# Substitutions in a minibinder against a DUF5318 family protein

The target was a DUF5318 family protein from an unclassified Corynebacterium.

Target sequence: MSRSRVTVPLLPELLSDRARRALEIHHVGHDVGRARVLRQLRMGELRRRDICDAKPHLLHSADVLGDAVAGACPVCGRHRLRMIRWIHGVVLGEKSGTARNVREIRSVVDTFLDDADASADSQEMSIHTVEVCLGCKWNYLLAEDILRVQQ

Starting minibinder: SKKEKRKELNRVHDEIYKEYKKKNPGVTVRKGFSVFMEMSAVVKKMAKKGEFDPEKLRKELKEVVEKN

This is the structural model for those sequences.
Amino acid sequence: MSRSRVTVPLLPELLSDRARRALEIHHVGHDVGRARVLRQLRMGELRRRDICDAKPHLLHSADVLGDAVAGACPVCGRHRLRMIRWIHGVVLGEKSGTARNVREIRSVVDTFLDDADASADSQEMSIHTVEVCLGCKWNYLLAEDILRVQQ
Amino acid sequence: SKKEKRKELNRVHDEIYKEYKKKNPGVTVRKGFSVFMEMSAVVKKMAKKGEFDPEKLRKELKEVVEKN
Repeated sequence: MSRSRVTVPLLPELLSDRARRALEIHHVGHDVGRARVLRQLRMGELRRRDICDAKPHLLHSADVLGDAVAGACPVCGRHRLRMIRWIHGVVLGEKSGTARNVREIRSVVDTFLDDADASADSQEMSIHTVEVCLGCKWNYLLAEDILRVQQ
Repeated sequence: SKKEKRKELNRVHDEIYKEYKKKNPGVTVRKGFSVFMEMSAVVKKMAKKGEFDPEKLRKELKEVVEKN
């Protein structure tokens, strides 16, 4: 029962049955690092200006494309947290390096499967799950998921 | 085509970022993601200008790595 993560749906829950069967998913969670940063803030080892540094592009992407997250920002206490997913993959073309909301993930991954070819670099994509506070600019990479075509 | 040219830029990005992570296994999550985002911005800027030059991109992304 190891559940040390935010209240965002797990990536496999967002995928189609086809994608779940065709893909191997390697999940790298960052909950321990997040807790350490927040502890360092509480203990005065970090300042807000050291961690509340989301740049304008990240803030804008989170504001426009992000999904609302239940709960308060761990730094400022405001209910302004957003969750966005950032995708990367050779075969994704212009979609690589863009933010996606939760509703787009299924479609993006299914398209990835349609477009993947025999070259090794086209058989992998990644999804970075990021939390951002629109109030104080807190931001943290919660997880990285690497999706690979099985076989 | 522009689609295939963009894929080549994505390959360079993927290569340089993976090498960065491999050479820097102790980098903090914050730093690593900041580097990823900075690289992504460089790729998009080049593509927006219509410059599909993988070797120029490689040099620019290595500069991002060296700063970080």

All structures and binding effects described here were computed rather than measured.

## D14N + F33W

In the starting binder, D14 lay near the like-charged target E124, while F33 packed against target H128, V130 and L141. D14N + F33W came out ahead in the prediction and became the parent sequence, the basis for further substitutions. W33 added target W86 to those contacts, and N14 grazed target H88. Either the larger ring or relief of charge repulsion could have helped.

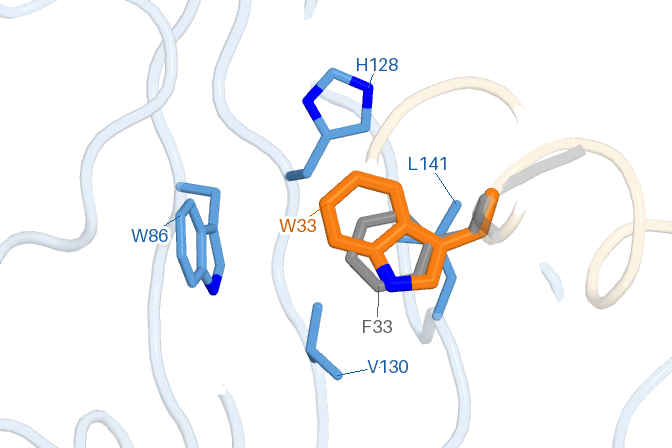
F33W beside target W86, H128, V130 and L141, with the old side chain gray, the new orange and target residues blue. Dashes in these pictures mark polar contacts in a single prediction; the text follows the consensus of the predictions, so the two can differ.

## R6K + N10G

Binder R6 rested on target G93 and E94 and hydrogen-bonded to the S96 backbone; N10 bonded to the target backbone at G89, V90 and G93. The variant scored far below the parent sequence. K6 kept only E94, and G10 made little contact. Lost backbone bonds and glycine's poor helix propensity were plausible causes.

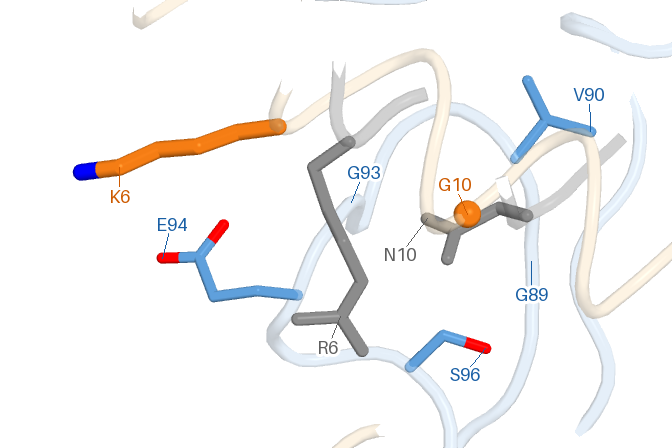
N10G and R6K near target G89, V90, G93, E94 and S96.

## R6M + K18N

This pair replaced binder R6, which contacted target G93, E94 and S96, and K18, which formed a salt bridge with target E124. Predicted affinity was essentially unchanged. M6 still covered G93 and E94, N18 lost contact, and binder K2 paired with target E94. The S96 bond and E124 bridge therefore seemed dispensable.

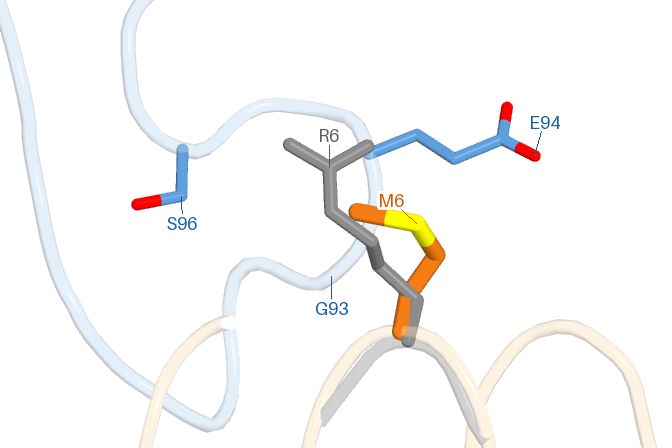
R6M beside target G93, E94 and S96.

## K7V + K18N + V29I + W33I

Binder K7 lay against target V90 and V91, K18 paired with E124, and V29 and W33 shared target L141 among their contacts. The substitutions were expected to reduce affinity greatly. V7 barely reached the target, N18 made no stable contact, and both isoleucines missed L141, suggesting poorer hydrophobic packing by both helices.

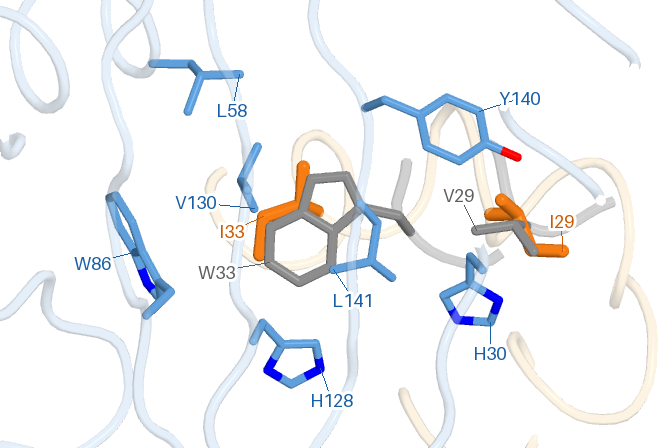
W33I and V29I among target H30, W86, H128, V130, Y140 and L141.

## V29A + R30P

Binder V29 touched target H30, Y140 and L141, while R30 engaged the target's D50 backbone, I51 and D53. The variant came out behind in the prediction. A29 retained its partners, but P30 touched only Y140. Proline cannot donate hydrogen bonds, and losing arginine's polar interactions probably hurt.

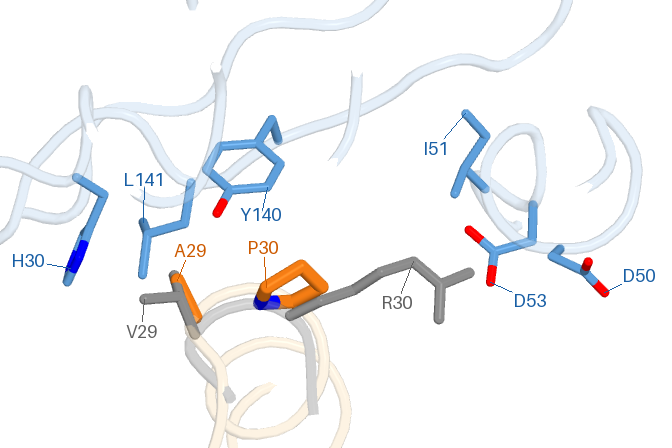
R30P and V29A near target H30, D50, I51, D53, Y140 and L141.

## R6W + N10M + R30H + W33F

Binder R6 and N10 bonded to the target backbone, R30 paired with target D53, and W33 reached target W86. Replacing all four scored below the parent sequence. H30 hydrogen-bonded to target D53 and N139, but W6 and M10 made no backbone bonds and F33 missed W86. The individual effects could not be separated here.

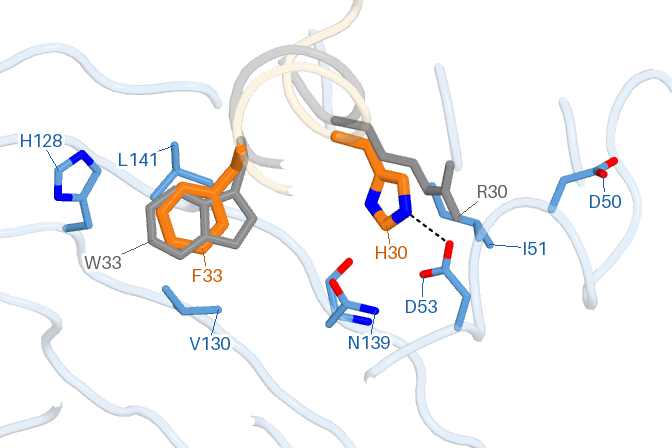
R30H and W33F with target I51, D53, H128, V130, N139 and L141.

## K7V + N10P + R11E + N14H

Binder K7, N10 and R11 all met target V90, and N14 brushed target H88. This variant came out far behind in the prediction. H14 bonded to H88, but V7 disengaged, P10 lost asparagine's backbone bonds, and E11 lost a salt bridge to target D121. Proline may also have distorted the first helix.

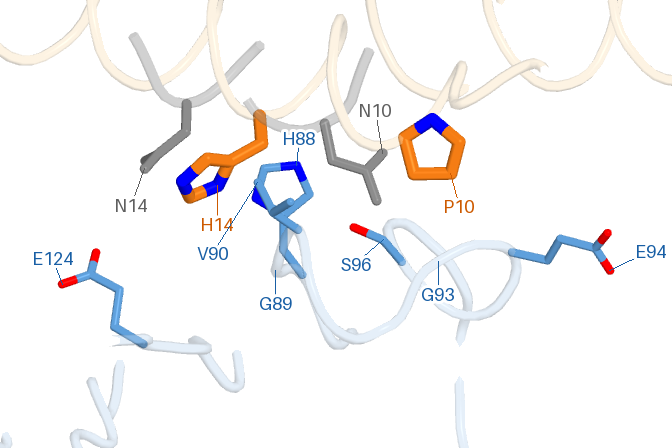
N10P and N14H near target H88, V90, G93 and S96.

## N10S + F36S

Binder N10 bonded to the target backbone around V90, and F36 leaned on target H88 and H128. Serine at both positions was expected to reduce affinity sharply. Each made only glancing contact, apparently being too short to replace the amide's bonds or the ring's packing.

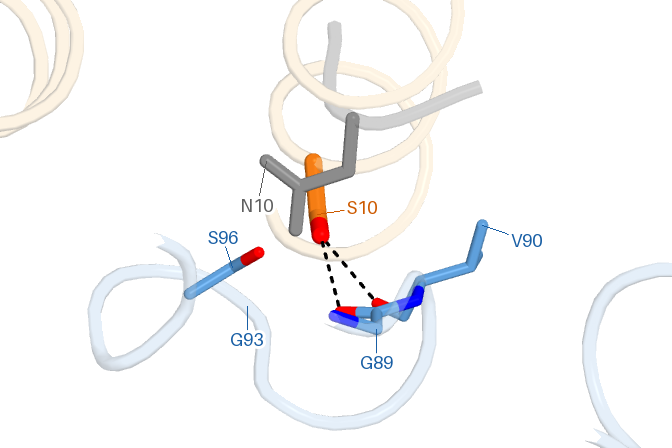
N10S beside target G89, V90, G93 and S96.

## R11E + F36M

Binder R11 contacted target V90 and D121, while F36 covered target H88 and H128. The variant scored about level with the parent sequence. E11 kept V90, and M36 kept H88. New links from binder K7 to target D117 and binder N14 to target D121 may have offset the lost salt bridge.

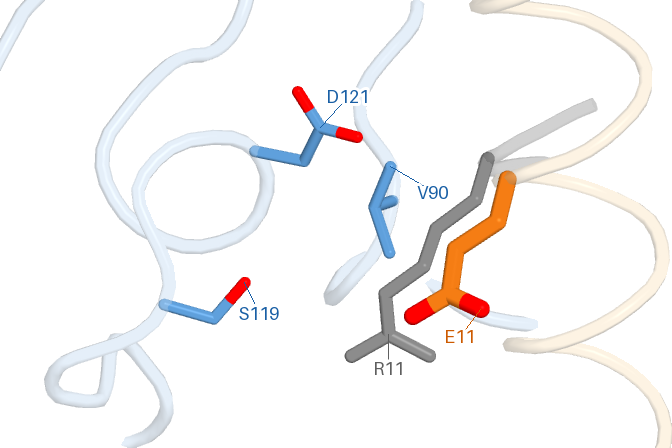
R11E near target V90, S119 and D121.

## K2Q + N10Y

Binder K2 only grazed target E94, whereas N10 bonded to the target backbone. Their replacement scored far below the parent sequence. Q2 lost contact, and Y10 lay against target V90, G93 and S96 without hydrogen bonds. Binder R6 also lost its S96 bond, suggesting that packing alone was insufficient here.

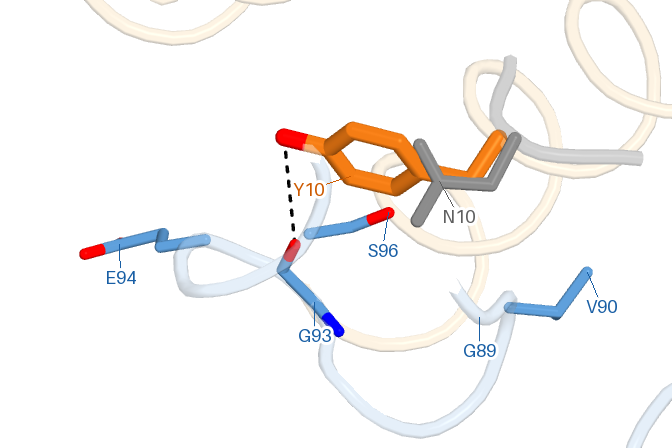
N10Y beside target G89, V90, G93, E94 and S96.

## R6W + R30H

Binder R6 contacted target G93, E94 and S96, and R30 engaged target D50, I51 and D53. This pair came out ahead in the prediction and became the parent sequence. W6 covered G93 and E94. Binder H30 nestled against target I51, N139 and Y140, bonding to D53 and the N139 backbone, which perhaps suited this partly polar site. The same pair had fallen behind alongside N10M + W33F, implicating one or both of those substitutions.

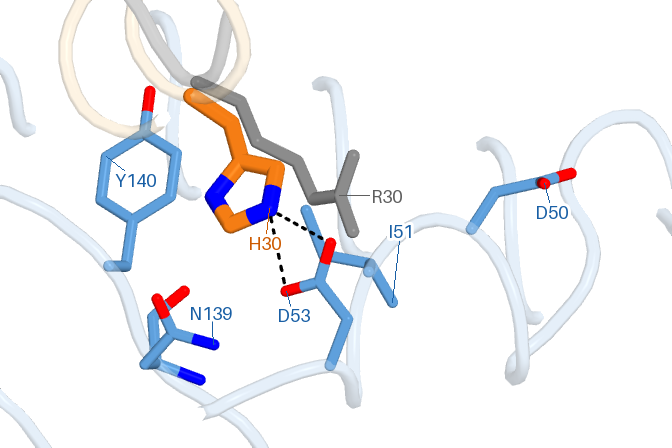
R30H among target D50, I51, D53, N139 and Y140.

## K7R + H13F

Binder K7 rested on target V90 and V91, and H13 on target H88. The prediction barely moved, and the parent sequence was retained. Both new residues kept those contacts. R7 gained a salt bridge to target D117 while binder K3 lost its bridge to target D115, possibly an even trade.

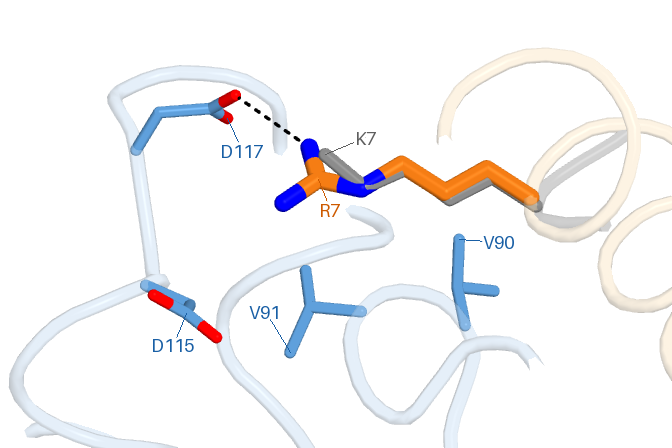
K7R near target V90, V91, D115 and D117.

## N10W + V27A + S40M + K44I

Binder N10 bonded to the target backbone at V90 and G93, as K44 did at E94 and S96. S40 skimmed target W86 and G97, and loop residue V27 had no stable partner. The substitutions were expected to enhance affinity, and all four were carried forward.

W10 spread over target H88, V90, G93 and S96 while bonding to the G93 backbone. M40 packed against target W86 and G97, I44 touched G97, and A27 remained uninvolved. Unlike earlier replacements for N10, tryptophan preserved a backbone bond. That may have helped, although the added packing of M40 could equally have contributed.

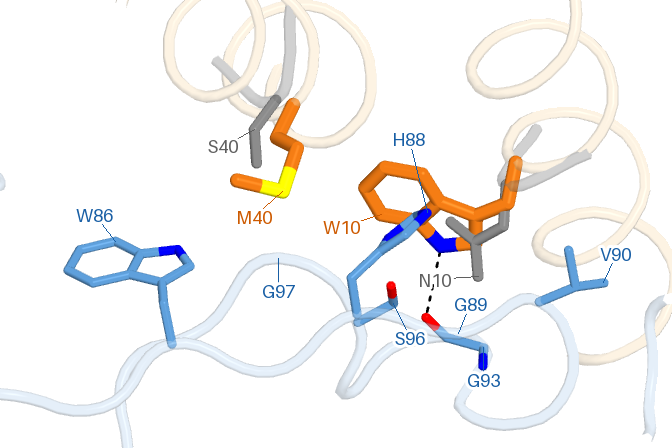
N10W and S40M with target W86, H88, V90, G93, S96 and G97.

## F36L + M37L

Binder F36 touched target H88 and H128, and M37 touched target W86. The leucine pair scored about the same as the parent sequence and was not kept. L36 retained H128, L37 met W86 and target L58, and binder M40 picked up H88. Hydrophobic coverage seemed merely redistributed.

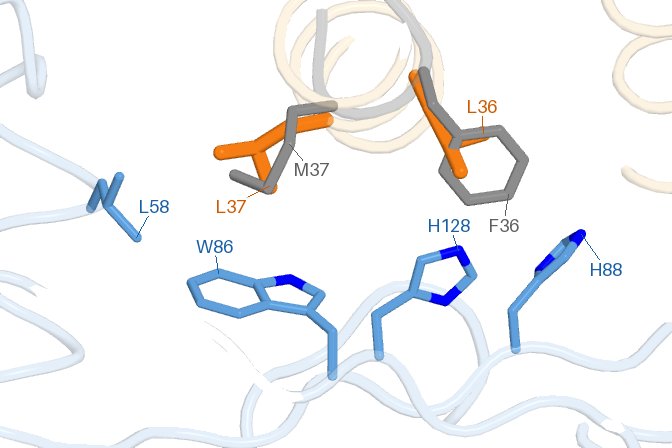
M37L and F36L beside target L58, W86, H88 and H128.

## K3E + M37I + M40G + I44P

Binder K3 paired with target D115, while M37, M40 and I44 together covered target W86 and G97. The variant came out behind in the prediction. I37 kept W86, but the other three positions disengaged. Besides losing contacts, glycine and proline may have destabilized the second helix.

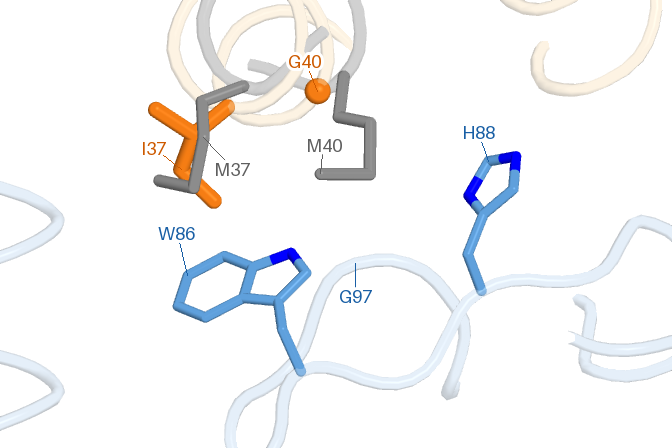
M37I and M40G near target W86, H88 and G97.

## K7E + W10Y + N14E + W33M

Binder K7 paired with target D117, W10 and N14 bonded to target G93 and H88 respectively, and W33 covered the patch around target V130. The variant scored far below the parent sequence. No reliable complex was modelled, so contacts could not explain the result, though repulsion from the target's acidic residues was possible.

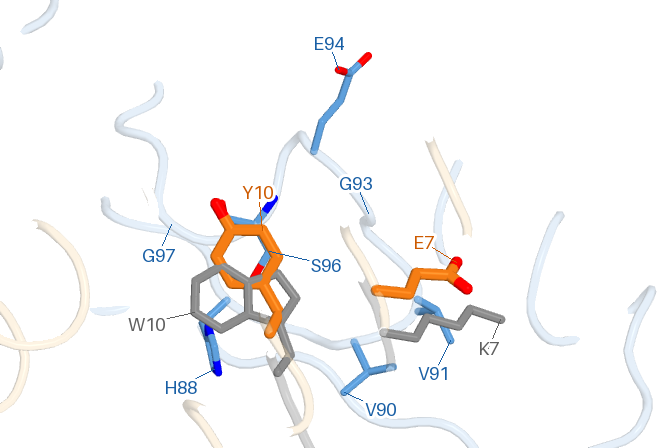
W10Y and K7E with target H88, V90, V91, G93 and S96.

## H30F + M37A

Binder H30 hydrogen-bonded to target D53 and N139, and M37 rested on target W86. Together these substitutions were expected to reduce affinity greatly. F30 preserved the packing but neither bond, and A37 fell short of W86. Either loss could have been responsible.

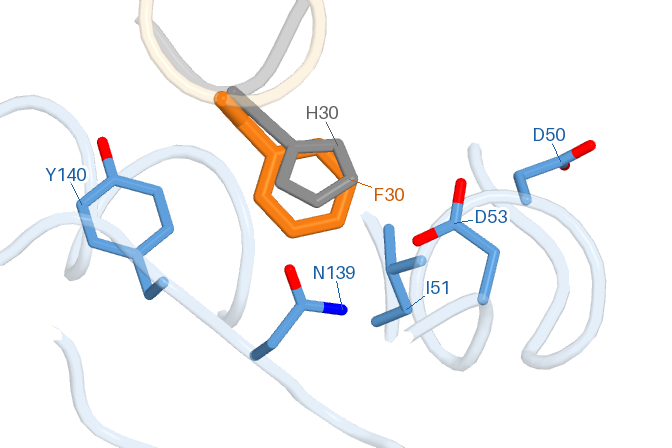
H30F among target D50, I51, D53, N139 and Y140.

## K7R + K22R

Binder K7 contacted target V90, V91 and D117, whereas K22 had no lasting contact. The variant came out roughly even in the prediction and was not adopted. R7 reproduced lysine's interactions and R22 stayed off the interface, consistent with conservative changes that preserved charge.

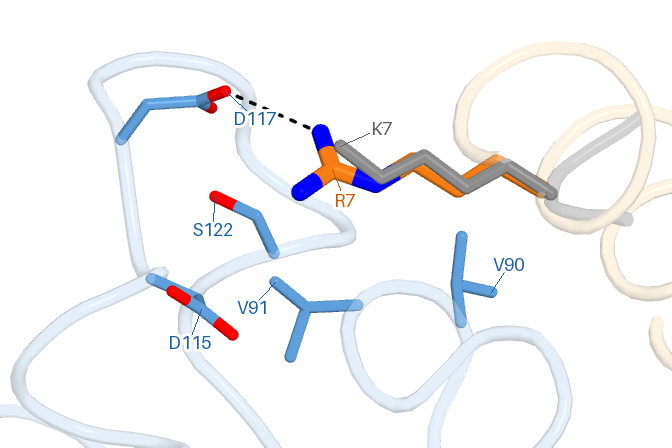
K7R beside target V90, V91, D115, D117 and S122.

## The final design

The best design combined R6W + N10W + D14N + V27A + R30H + F33W + S40M + K44I. It scored far above the start, with a confidently predicted interface.

Final sequence: SKKEKWKELWRVHNEIYKEYKKKNPGATVHKGWSVFMEMMAVVIKMAKKGEFDPEKLRKELKEVVEKN

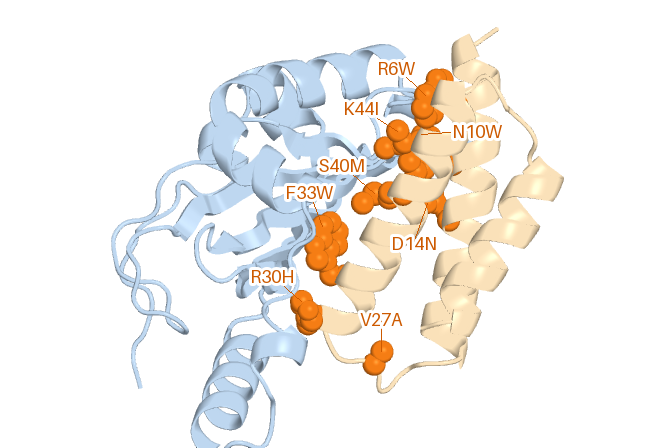
The final complex, with the target pale blue, the binder pale orange and side chains that differ from the start as orange spheres.

On the binder's first helix, the predictions favored a residue at position 10 that both packed near target V90 and bonded to the backbone, as tryptophan and asparagine did. W6, neutral N14 and lysine or arginine at 7 supported this region, while salt bridges from 11 and 18 appeared replaceable.

On the second helix, they favored a hydrogen-bonding residue such as histidine at 30, facing target D53 and N139, and tryptophan at 33, against target W86, H128, V130 and L141. Hydrophobic side chains at 29, 36, 37, 40 and 44 completed the face.

The predictions disfavored variants that introduced glycine or proline into the helices, placed small residues at 36 or 37, or removed hydrogen bonding at 10 or 30. Because substitutions came in groups, these preferences for individual positions remained inferences.